Antibody variants against a YgiT-type zinc finger domain-containing protein

Target, a YgiT-type zinc finger domain-containing protein: MKCVICKHGETKEGTTTVTFDRDGMTLVVKDVPAQVCTNCGEDYVDEHVAHEILAIAERMAKSGAQVDVRRYVPGSAMPC

Starting antibody Fv, numbered sequentially along each chain: VH: QVQLVQSGAEVKKPGASVKVSCKASGYNVTDYVINWVRQATGQGLEWMGWMSFSVDFSGYAQKFQGRVTMTRNTSISTAYMELSSLRSEDTAVYYCARLFSKYKFSYDDDDDVWGQGTTVTVSS VL: QSVLTQPPSVSAAPGQKVTISCSGSSSNGRIGPVYWYQQLPGTAPKLLIYSNSNRASGIPDRFSGSKSGTSATLGITGLQTGDEADYYCGTPLPGKAFAYVFGGGTKLTVL

Computed backbone of the complex, before any changes:
Amino acid sequence: MKCVICKHGETKEGTTTVTFDRDGMTLVVKDVPAQVCTNCGEDYVDEHVAHEILAIAERMAKSGAQVDVRRYVPGSAMPC
Amino acid sequence: QVQLVQSGAEVKKPGASVKVSCKASGYNVTDYVINWVRQATGQGLEWMGWMSFSVDFSGYAQKFQGRVTMTRNTSISTAYMELSSLRSEDTAVYYCARLFSKYKFSYDDDDDVWGQGTTVTVSS
Amino acid sequence: QSVLTQPPSVSAAPGQKVTISCSGSSSNGRIGPVYWYQQLPGTAPKLLIYSNSNRASGIPDRFSGSKSGTSATLGITGLQTGDEADYYCGTPLPGKAFAYVFGGGTKLTVL
Repeated sequence: MKCVICKHGETKEGTTTVTFDRDGMTLVVKDVPAQVCTNCGEDYVDEHVAHEILAIAERMAKSGAQVDVRRYVPGSAMPC
Repeated sequence: QVQLVQSGAEVKKPGASVKVSCKASGYNVTDYVINWVRQATGQGLEWMGWMSFSVDFSGYAQKFQGRVTMTRNTSISTAYMELSSLRSEDTAVYYCARLFSKYKFSYDDDDDVWGQGTTVTVSS
Repeated sequence: QSVLTQPPSVSAAPGQKVTISCSGSSSNGRIGPVYWYQQLPGTAPKLLIYSNSNRASGIPDRFSGSKSGTSATLGITGLQTGDEADYYCGTPLPGKAFAYVFGGGTKLTVL
């Protein structure tokens, strides 16, 4: 797929690791789906995936957990 | 028109705190994060951190962890940055900005949007 | 931790060409896409170049950008006195959500 930002390269389906670091908290989410441009290095995480990851980070911050390393799983923002 | 409008200049004493506001308009604020960037007189741009309107969560540059808090009131589209334990080296212009985010696809609005800046002066 | 290094100043005469470098220092030899900002005296920064080489809306084609490896370059041709400003490179940090870094800035003087 043509990169819509740089308009010169192709994006390929891949994964990325997303890290949140904040005083007293580290969250690492592995295997996050992304489109990666081979020309400009931009990667794209779909808005839905981004919102799920933000919800995970917010929930972790509220629980008081300090470190978590996990894989992205669609719908993984759904705990009790 | 996408716009970020910041609160007015502040004069503070060392040890005090300052809270700068940034009101967003012209776009759906839950689709983007807000960055805070400062610039001391004659110095470069210094990224301070980001905050979200959609969730109550922020990330801070390591230099500012423990002193900065970024919050929001989504109902009035307003972001806030509070810096505590002020020192003279915190004298700077503070900007809010909507910088490029890899978590948002809007190619018609790829330009950054910057607030006008808020001058904070810390003097004894 | 990534650092973007720029020369502190450059100068050239009106009508000439200047280049401004932005070099990355990173633990994995990579930087993200590079963005360039112009800051005229007394104003907020303005985006010139996004994603290494794309001009922002309304930016004349005498501004150009390129990136190779961990280094990026802003080129300005046909220099005008109105181009006298500070220029910053910036990049999103790979693998860190929303994190960003700026270069130290370059003061362009048009003599």

All structures and binding outcomes here are computed predictions, not measurements.

Q: What do heavy-chain D56Y/Y107Q and light-chain P33Q do to the starting design?

A: They are predicted to diminish binding, so the start remains the parent sequence. Originally, heavy-chain Asp56 has a backbone hydrogen bond with target Glu58, heavy-chain Tyr107 rests against target Val4 and Tyr44, and light-chain Pro33 meets target Glu42. The variant cannot be placed reliably, leaving the cause open.

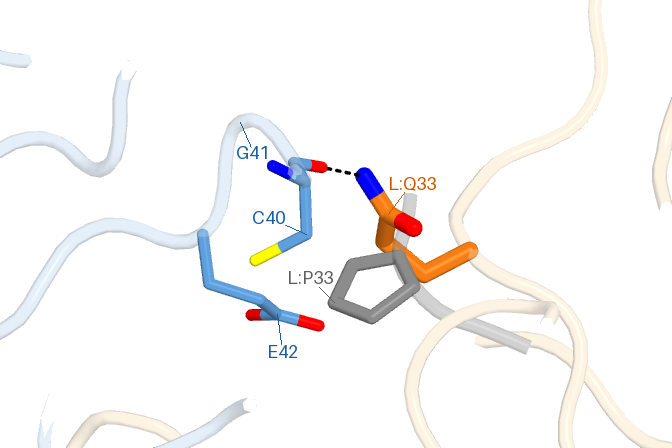
Light-chain P33Q near target Cys40, Gly41 and Glu42, with the old side chain gray, the new one orange and target residues blue. Each close-up shows one of several predicted models, with close polar atoms joined by dashes; the text goes by what most predictions agree on, which may be fewer bonds.

Q: What about heavy-chain F105L/Y107H with light-chain N52D?

A: The score is essentially unchanged, and the parent sequence stays. Heavy-chain Leu105 packs against target Asp46, where phenylalanine only grazed Glu47, but His107 loses the tyrosine's contacts. Light-chain position 52 remains peripheral. Gain and loss may cancel.

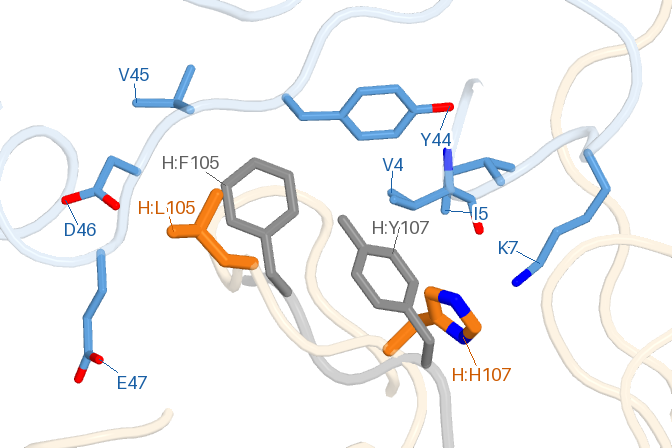
Heavy-chain F105L/Y107H with target Val4, Ile5, Lys7 and Tyr44 through Glu47.

Q: How does heavy-chain S54Y/K104G fare?

A: It is superior by the score and becomes the parent sequence. In CDR-H2, Tyr54 lies against target His51 and Leu54, helix residues that serine scarcely reached. In CDR-H3, Gly104 trades lysine's faint contact with target Glu47 for a main-chain hydrogen bond to Val45. Heavy-chain Thr30 also gains a backbone hydrogen bond with target His51. Both the larger ring and the more flexible backbone could contribute.

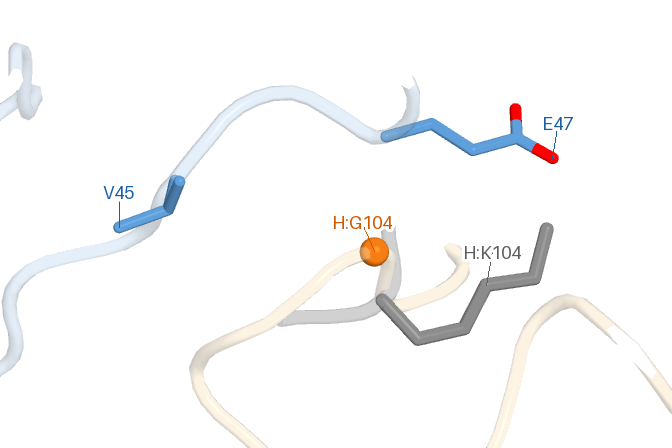
Heavy-chain K104G with target Val45 and Glu47.

Q: What follows from heavy-chain W50V/F105M and light-chain N54Y?

A: This step is predicted to diminish binding sharply and is dropped. In the parent sequence, heavy-chain Trp50 covers target Phe20 and Leu54, heavy-chain Phe105 meets target Tyr44, and light-chain Asn54 is marginal. No dependable complex emerges, but removing two aromatic side chains plausibly costs hydrophobic packing.

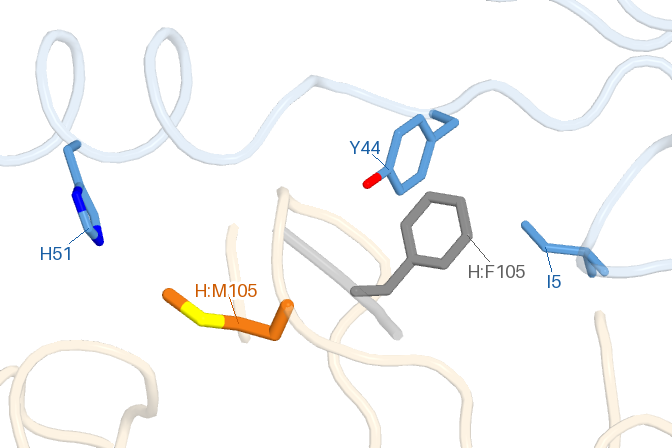
Heavy-chain F105M with target Ile5, Tyr44 and His51.

Q: How do heavy-chain S58E and light-chain K96R compare?

A: They are predicted to boost binding, and both are carried forward. Heavy-chain Glu58 forms a salt bridge and a backbone hydrogen bond with target Arg22, which serine only brushed. Light-chain Arg96 bonds to the backbone of target Asp21, replacing lysine's salt bridge. Against this, heavy-chain Asp56 now sits near the like-charged target Glu58, and light-chain Gly95 loses a main-chain bond to target Thr19. Neither mutation can be credited alone.

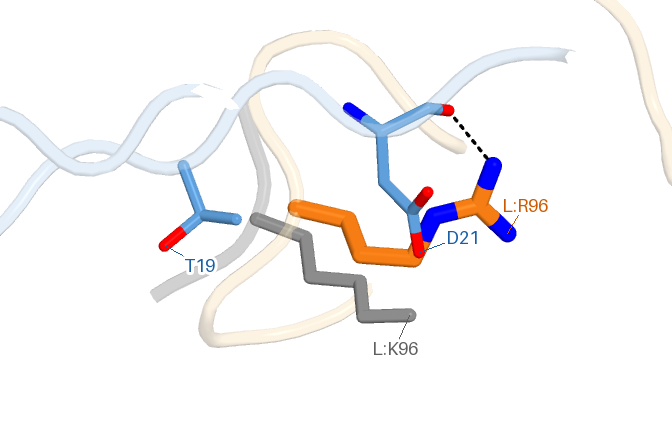
Light-chain K96R with target Thr19 and Asp21.

Q: What happens with heavy-chain T30D/D109E and light-chain R96G?

A: The variant is far inferior by the score and is set aside. Beforehand, heavy-chain Thr30 bonds with target His51, light-chain Arg96 bonds with target Asp21, and heavy-chain Asp109 skims target Lys7. The new arrangement is uncertain, though a more negative antibody may suit this acidic surface poorly.

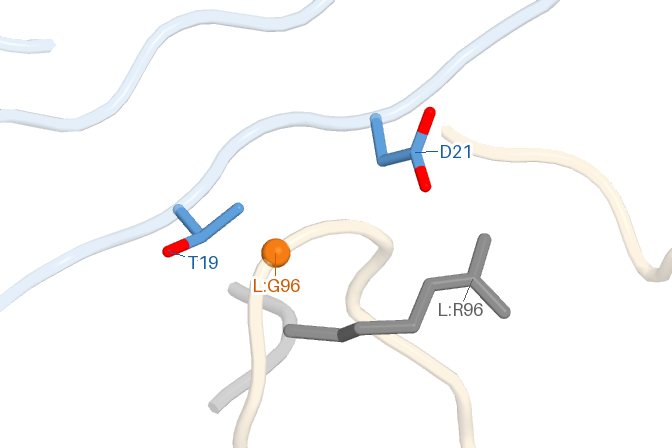
Light-chain R96G, overlaid on the parent pose, with target Thr19 and Asp21.

Q: What is the effect of heavy-chain W50Y/Y54S plus light-chain G32K?

A: They are predicted to diminish binding greatly and are not kept. Heavy-chain Tyr50 hardly reaches target Phe20 and Leu54, where tryptophan packed, and Ser54 gives up the packing on target His51. Light-chain Lys32 adds only a glancing contact with target Cys40. Other contacts come and go, but the smaller heavy-chain side chains probably leave the surface underfilled.

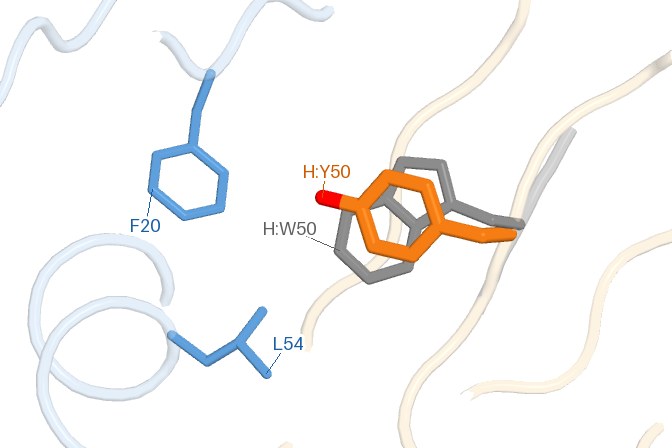
Heavy-chain W50Y with target Phe20 and Leu54.

Q: Where do heavy-chain Y54W and light-chain G95S rank?

A: By the score they are far inferior, so the parent sequence stands. They alter the heavy-chain ring against target His51 and the light-chain glycine bonded to target Thr19. Added bulk might disturb either site, but there is no trustworthy pose to check.

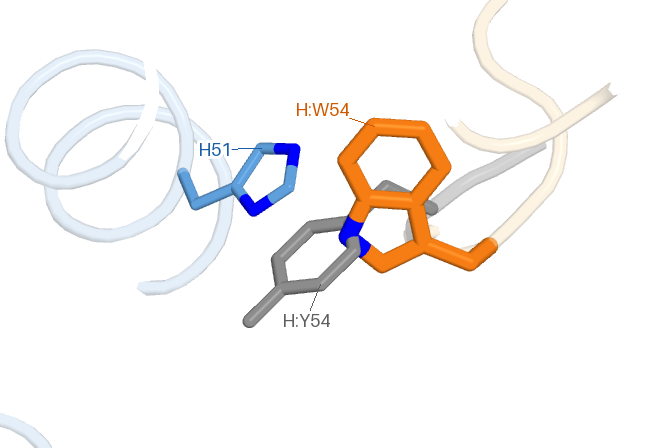
Heavy-chain Y54W, overlaid on the parent pose, with target His51.

Q: What comes of heavy-chain E58L/Y107L with light-chain P33R?

A: The combination is predicted to diminish binding steeply and is discarded. Leucine cannot keep heavy-chain Glu58's salt bridge to target Arg22. Heavy-chain Tyr107's packing on target Val4, Ile5 and Tyr44 is also at stake, as is light-chain Pro33's on target Glu42. With the variant's placement unresolved, the cause is unclear.

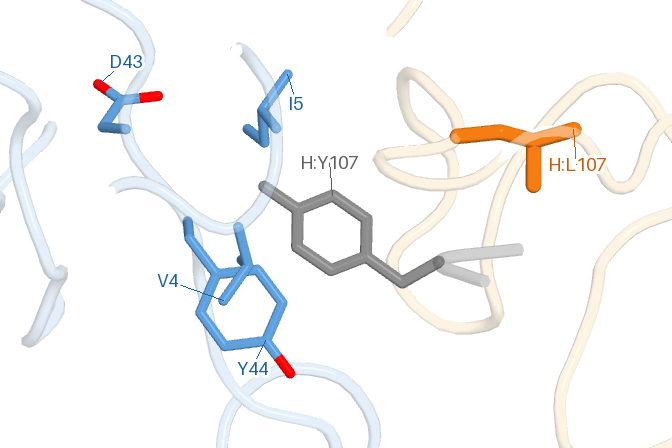
Heavy-chain Y107L, overlaid on the parent pose, with target Val4, Ile5, Asp43 and Tyr44.

Q: How does heavy-chain Y54S/Y107S perform?

A: It is far inferior by the score and goes no further. The two tyrosines lay against target His51 and the Val4, Ile5 and Tyr44 patch, whereas the serines merely graze His51, Leu54 and Val4. Serine seems too short and polar to replace that packing.

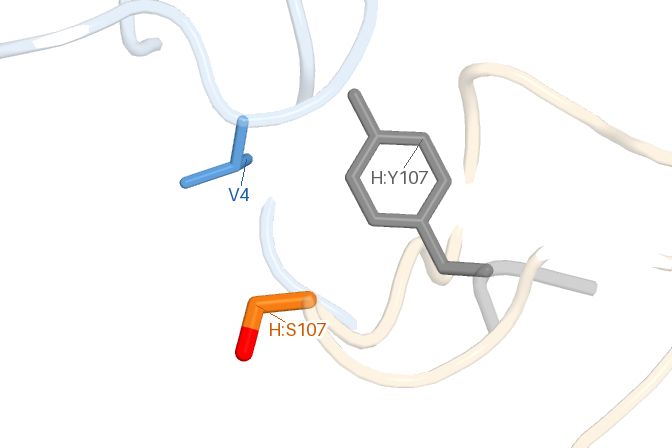
Heavy-chain Y107S with target Val4, the parent antibody overlaid on the new pose.

Q: And heavy-chain Y54H/Y107I, at the same positions?

A: This pair is also predicted to diminish binding greatly, and is left behind. Histidine keeps a ring and isoleucine keeps hydrophobicity, yet no convincing complex results. They may lack tyrosine's reach toward target His51 and Tyr44, respectively.

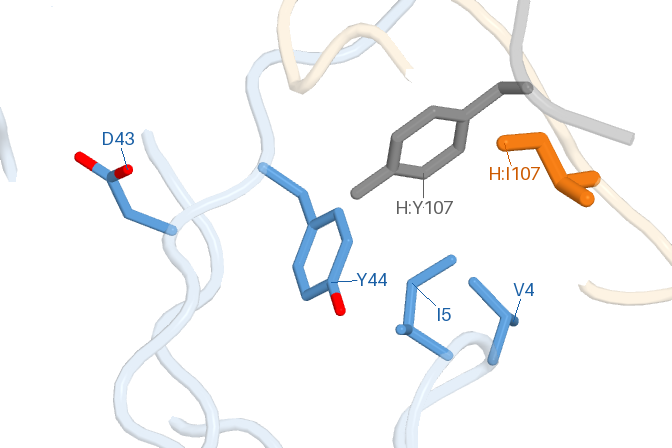
Heavy-chain Y107I with target Val4, Ile5, Asp43 and Tyr44.

Q: What do heavy-chain Y107V and light-chain S53G yield?

A: The result is inferior by the score, and the parent sequence holds. Heavy-chain Val107 still packs against target Val4 but loses Ile5 and Tyr44. Light-chain position 53 has no lasting target contact before or after, so the shortened heavy-chain side chain is the likelier cause.

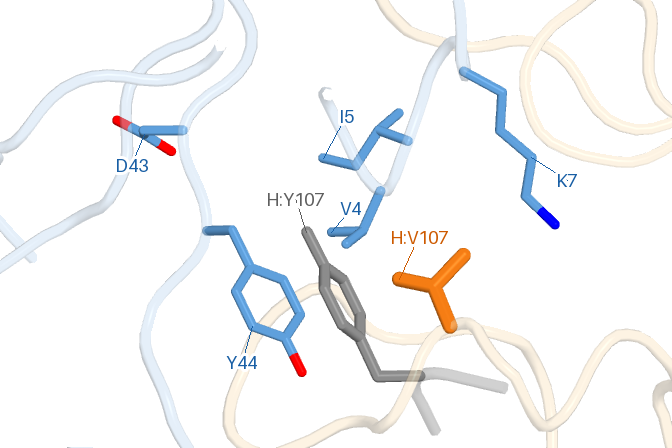
Heavy-chain Y107V with target Val4, Ile5, Lys7, Asp43 and Tyr44.

Q: How does a step with heavy-chain G104P and light-chain P33A turn out?

A: It is predicted to diminish binding severely and is not adopted. No reliable structure is available. Proline restricts the backbone and lacks an amide hydrogen, which could disrupt heavy-chain Gly104's bond with target Val45. Alanine may also weaken light-chain Pro33's packing against target Glu42.

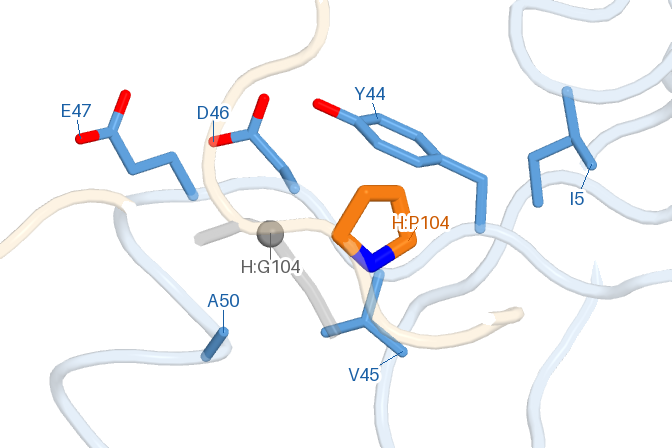
Heavy-chain G104P with target Ile5, Tyr44 through Glu47, and Ala50.

Q: What if the mutations are light-chain P33A/G95N?

A: They are far inferior by the score and are dropped. The original residues contact target Glu42 and Thr19, while their replacements cannot be positioned with confidence. P33A is shared with the previous step, which casts suspicion on losing the proline without isolating it.

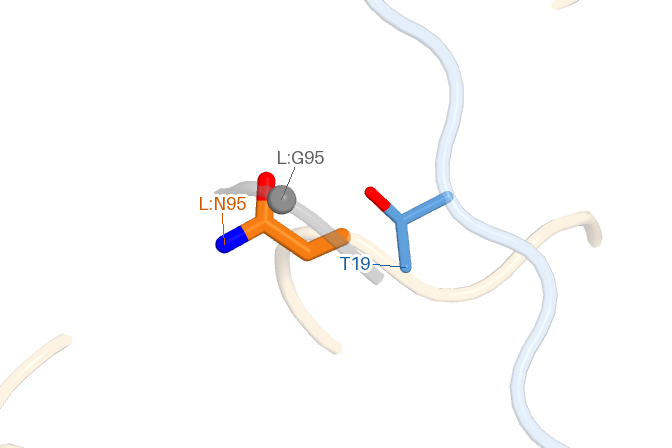
Light-chain G95N with target Thr19.

Q: What does heavy-chain Y54S/V55Y do?

A: It is predicted to diminish binding strongly, leaving the parent sequence in place. The step removes the ring against target His51 and puts one where compact heavy-chain Val55 meets target Leu54 and Glu58. Lost packing and crowding are both plausible, although the variant's geometry is uncertain.

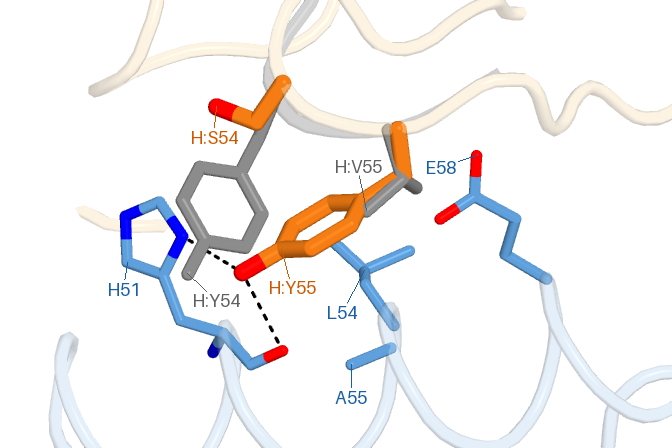
Heavy-chain Y54S/V55Y with target His51, Leu54, Ala55 and Glu58.

Q: How do heavy-chain G104R/Y107N and light-chain G95R fare?

A: Together they are inferior by the score and are not retained. Heavy-chain Arg104 lies along target Ile5 and Tyr44 in place of glycine's bond to Val45, and Asn107 loses tyrosine's packing. Light-chain Arg95 preserves a backbone bond with target Thr19. The new packing apparently fails to repay the losses.

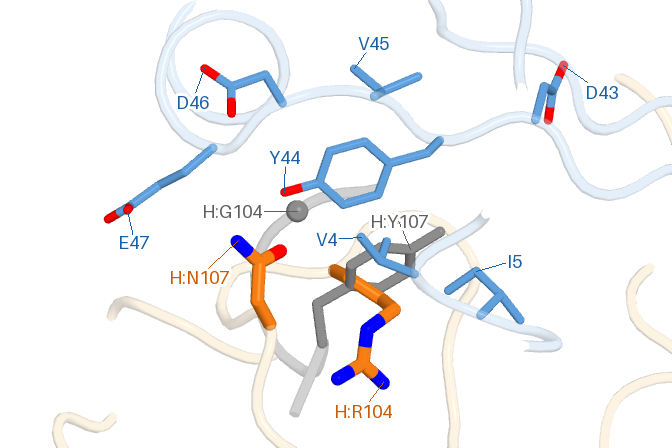
Heavy-chain G104R/Y107N with target Val4, Ile5 and Asp43 through Glu47.

Q: What results from heavy-chain E58S with light-chain G95N/F98Y?

A: This step is predicted to boost binding, and all three mutations are kept. Heavy-chain Ser58 gives up the salt bridge and hydrogen bond to target Arg22, and light-chain Asn95 only brushes target Thr19, where glycine bonded. Light-chain Tyr98 meets target Phe20 and Leu54 as phenylalanine did. Elsewhere, light-chain Pro33 gains target Ile5 and heavy-chain Asp56 escapes the nearby charge of target Glu58, while some packing on target Asp43 and Cys6 disappears. Reduced repulsion may help, but the contacts do not clearly explain the gain.

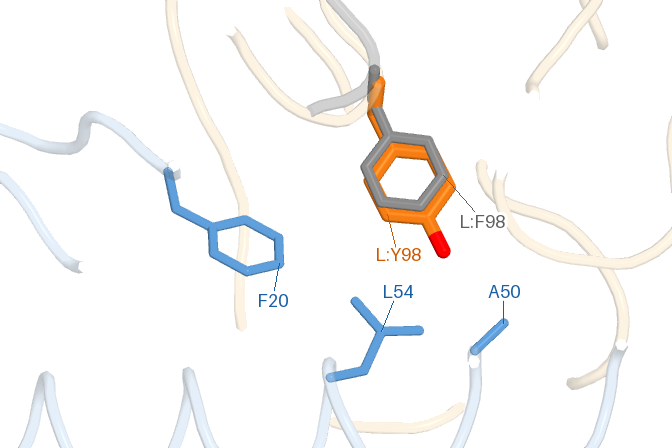
Light-chain F98Y with target Phe20, Ala50 and Leu54.

That variant is the best overall, far superior to the start by the score, with moderate confidence in its modelled interface. It differs from the start by heavy-chain S54Y/K104G and light-chain G95N/K96R/F98Y.

Final sequence: VH: QVQLVQSGAEVKKPGASVKVSCKASGYNVTDYVINWVRQATGQGLEWMGWMSFYVDFSGYAQKFQGRVTMTRNTSISTAYMELSSLRSEDTAVYYCARLFSKYGFSYDDDDDVWGQGTTVTVSS VL: QSVLTQPPSVSAAPGQKVTISCSGSSSNGRIGPVYWYQQLPGTAPKLLIYSNSNRASGIPDRFSGSKSGTSATLGITGLQTGDEADYYCGTPLPNRAYAYVFGGGTKLTVL

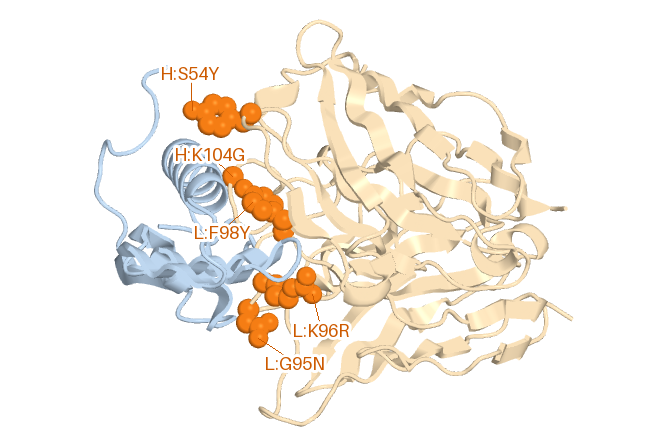
The final complex, with the target pale blue, the antibody pale orange and side chains that differ from the start as orange spheres.

The predictions favor aromatic cover over target Phe20 and the helix bearing His51 and Leu54. Heavy-chain Trp50, Tyr54 and Phe57 and light-chain Tyr98 supply it, with compact heavy-chain Val55 alongside. Heavy-chain Tyr103 covers target Val18 and Val45, and heavy-chain Tyr107 covers target Val4 and Tyr44, although one early variant with histidine there holds level.

Along the target's strands, they favor main-chain hydrogen bonds, from heavy-chain Lys102 and flexible Gly104 to target Val45 and from light-chain Ala97 to target Thr19. Positive side chains, heavy-chain Lys102 and light-chain Arg30, pair with target Asp43 and Glu42, while light-chain Pro33 rests against target Ile5 and Glu42. A salt bridge to target Arg22 appears dispensable.

The predictions argue against shrinking heavy-chain Trp50, Tyr54 or Tyr107, enlarging heavy-chain Tyr54 or Val55, and replacing heavy-chain Gly104 or light-chain Pro33. Because every step combines mutations, each of these preferences remains an inference.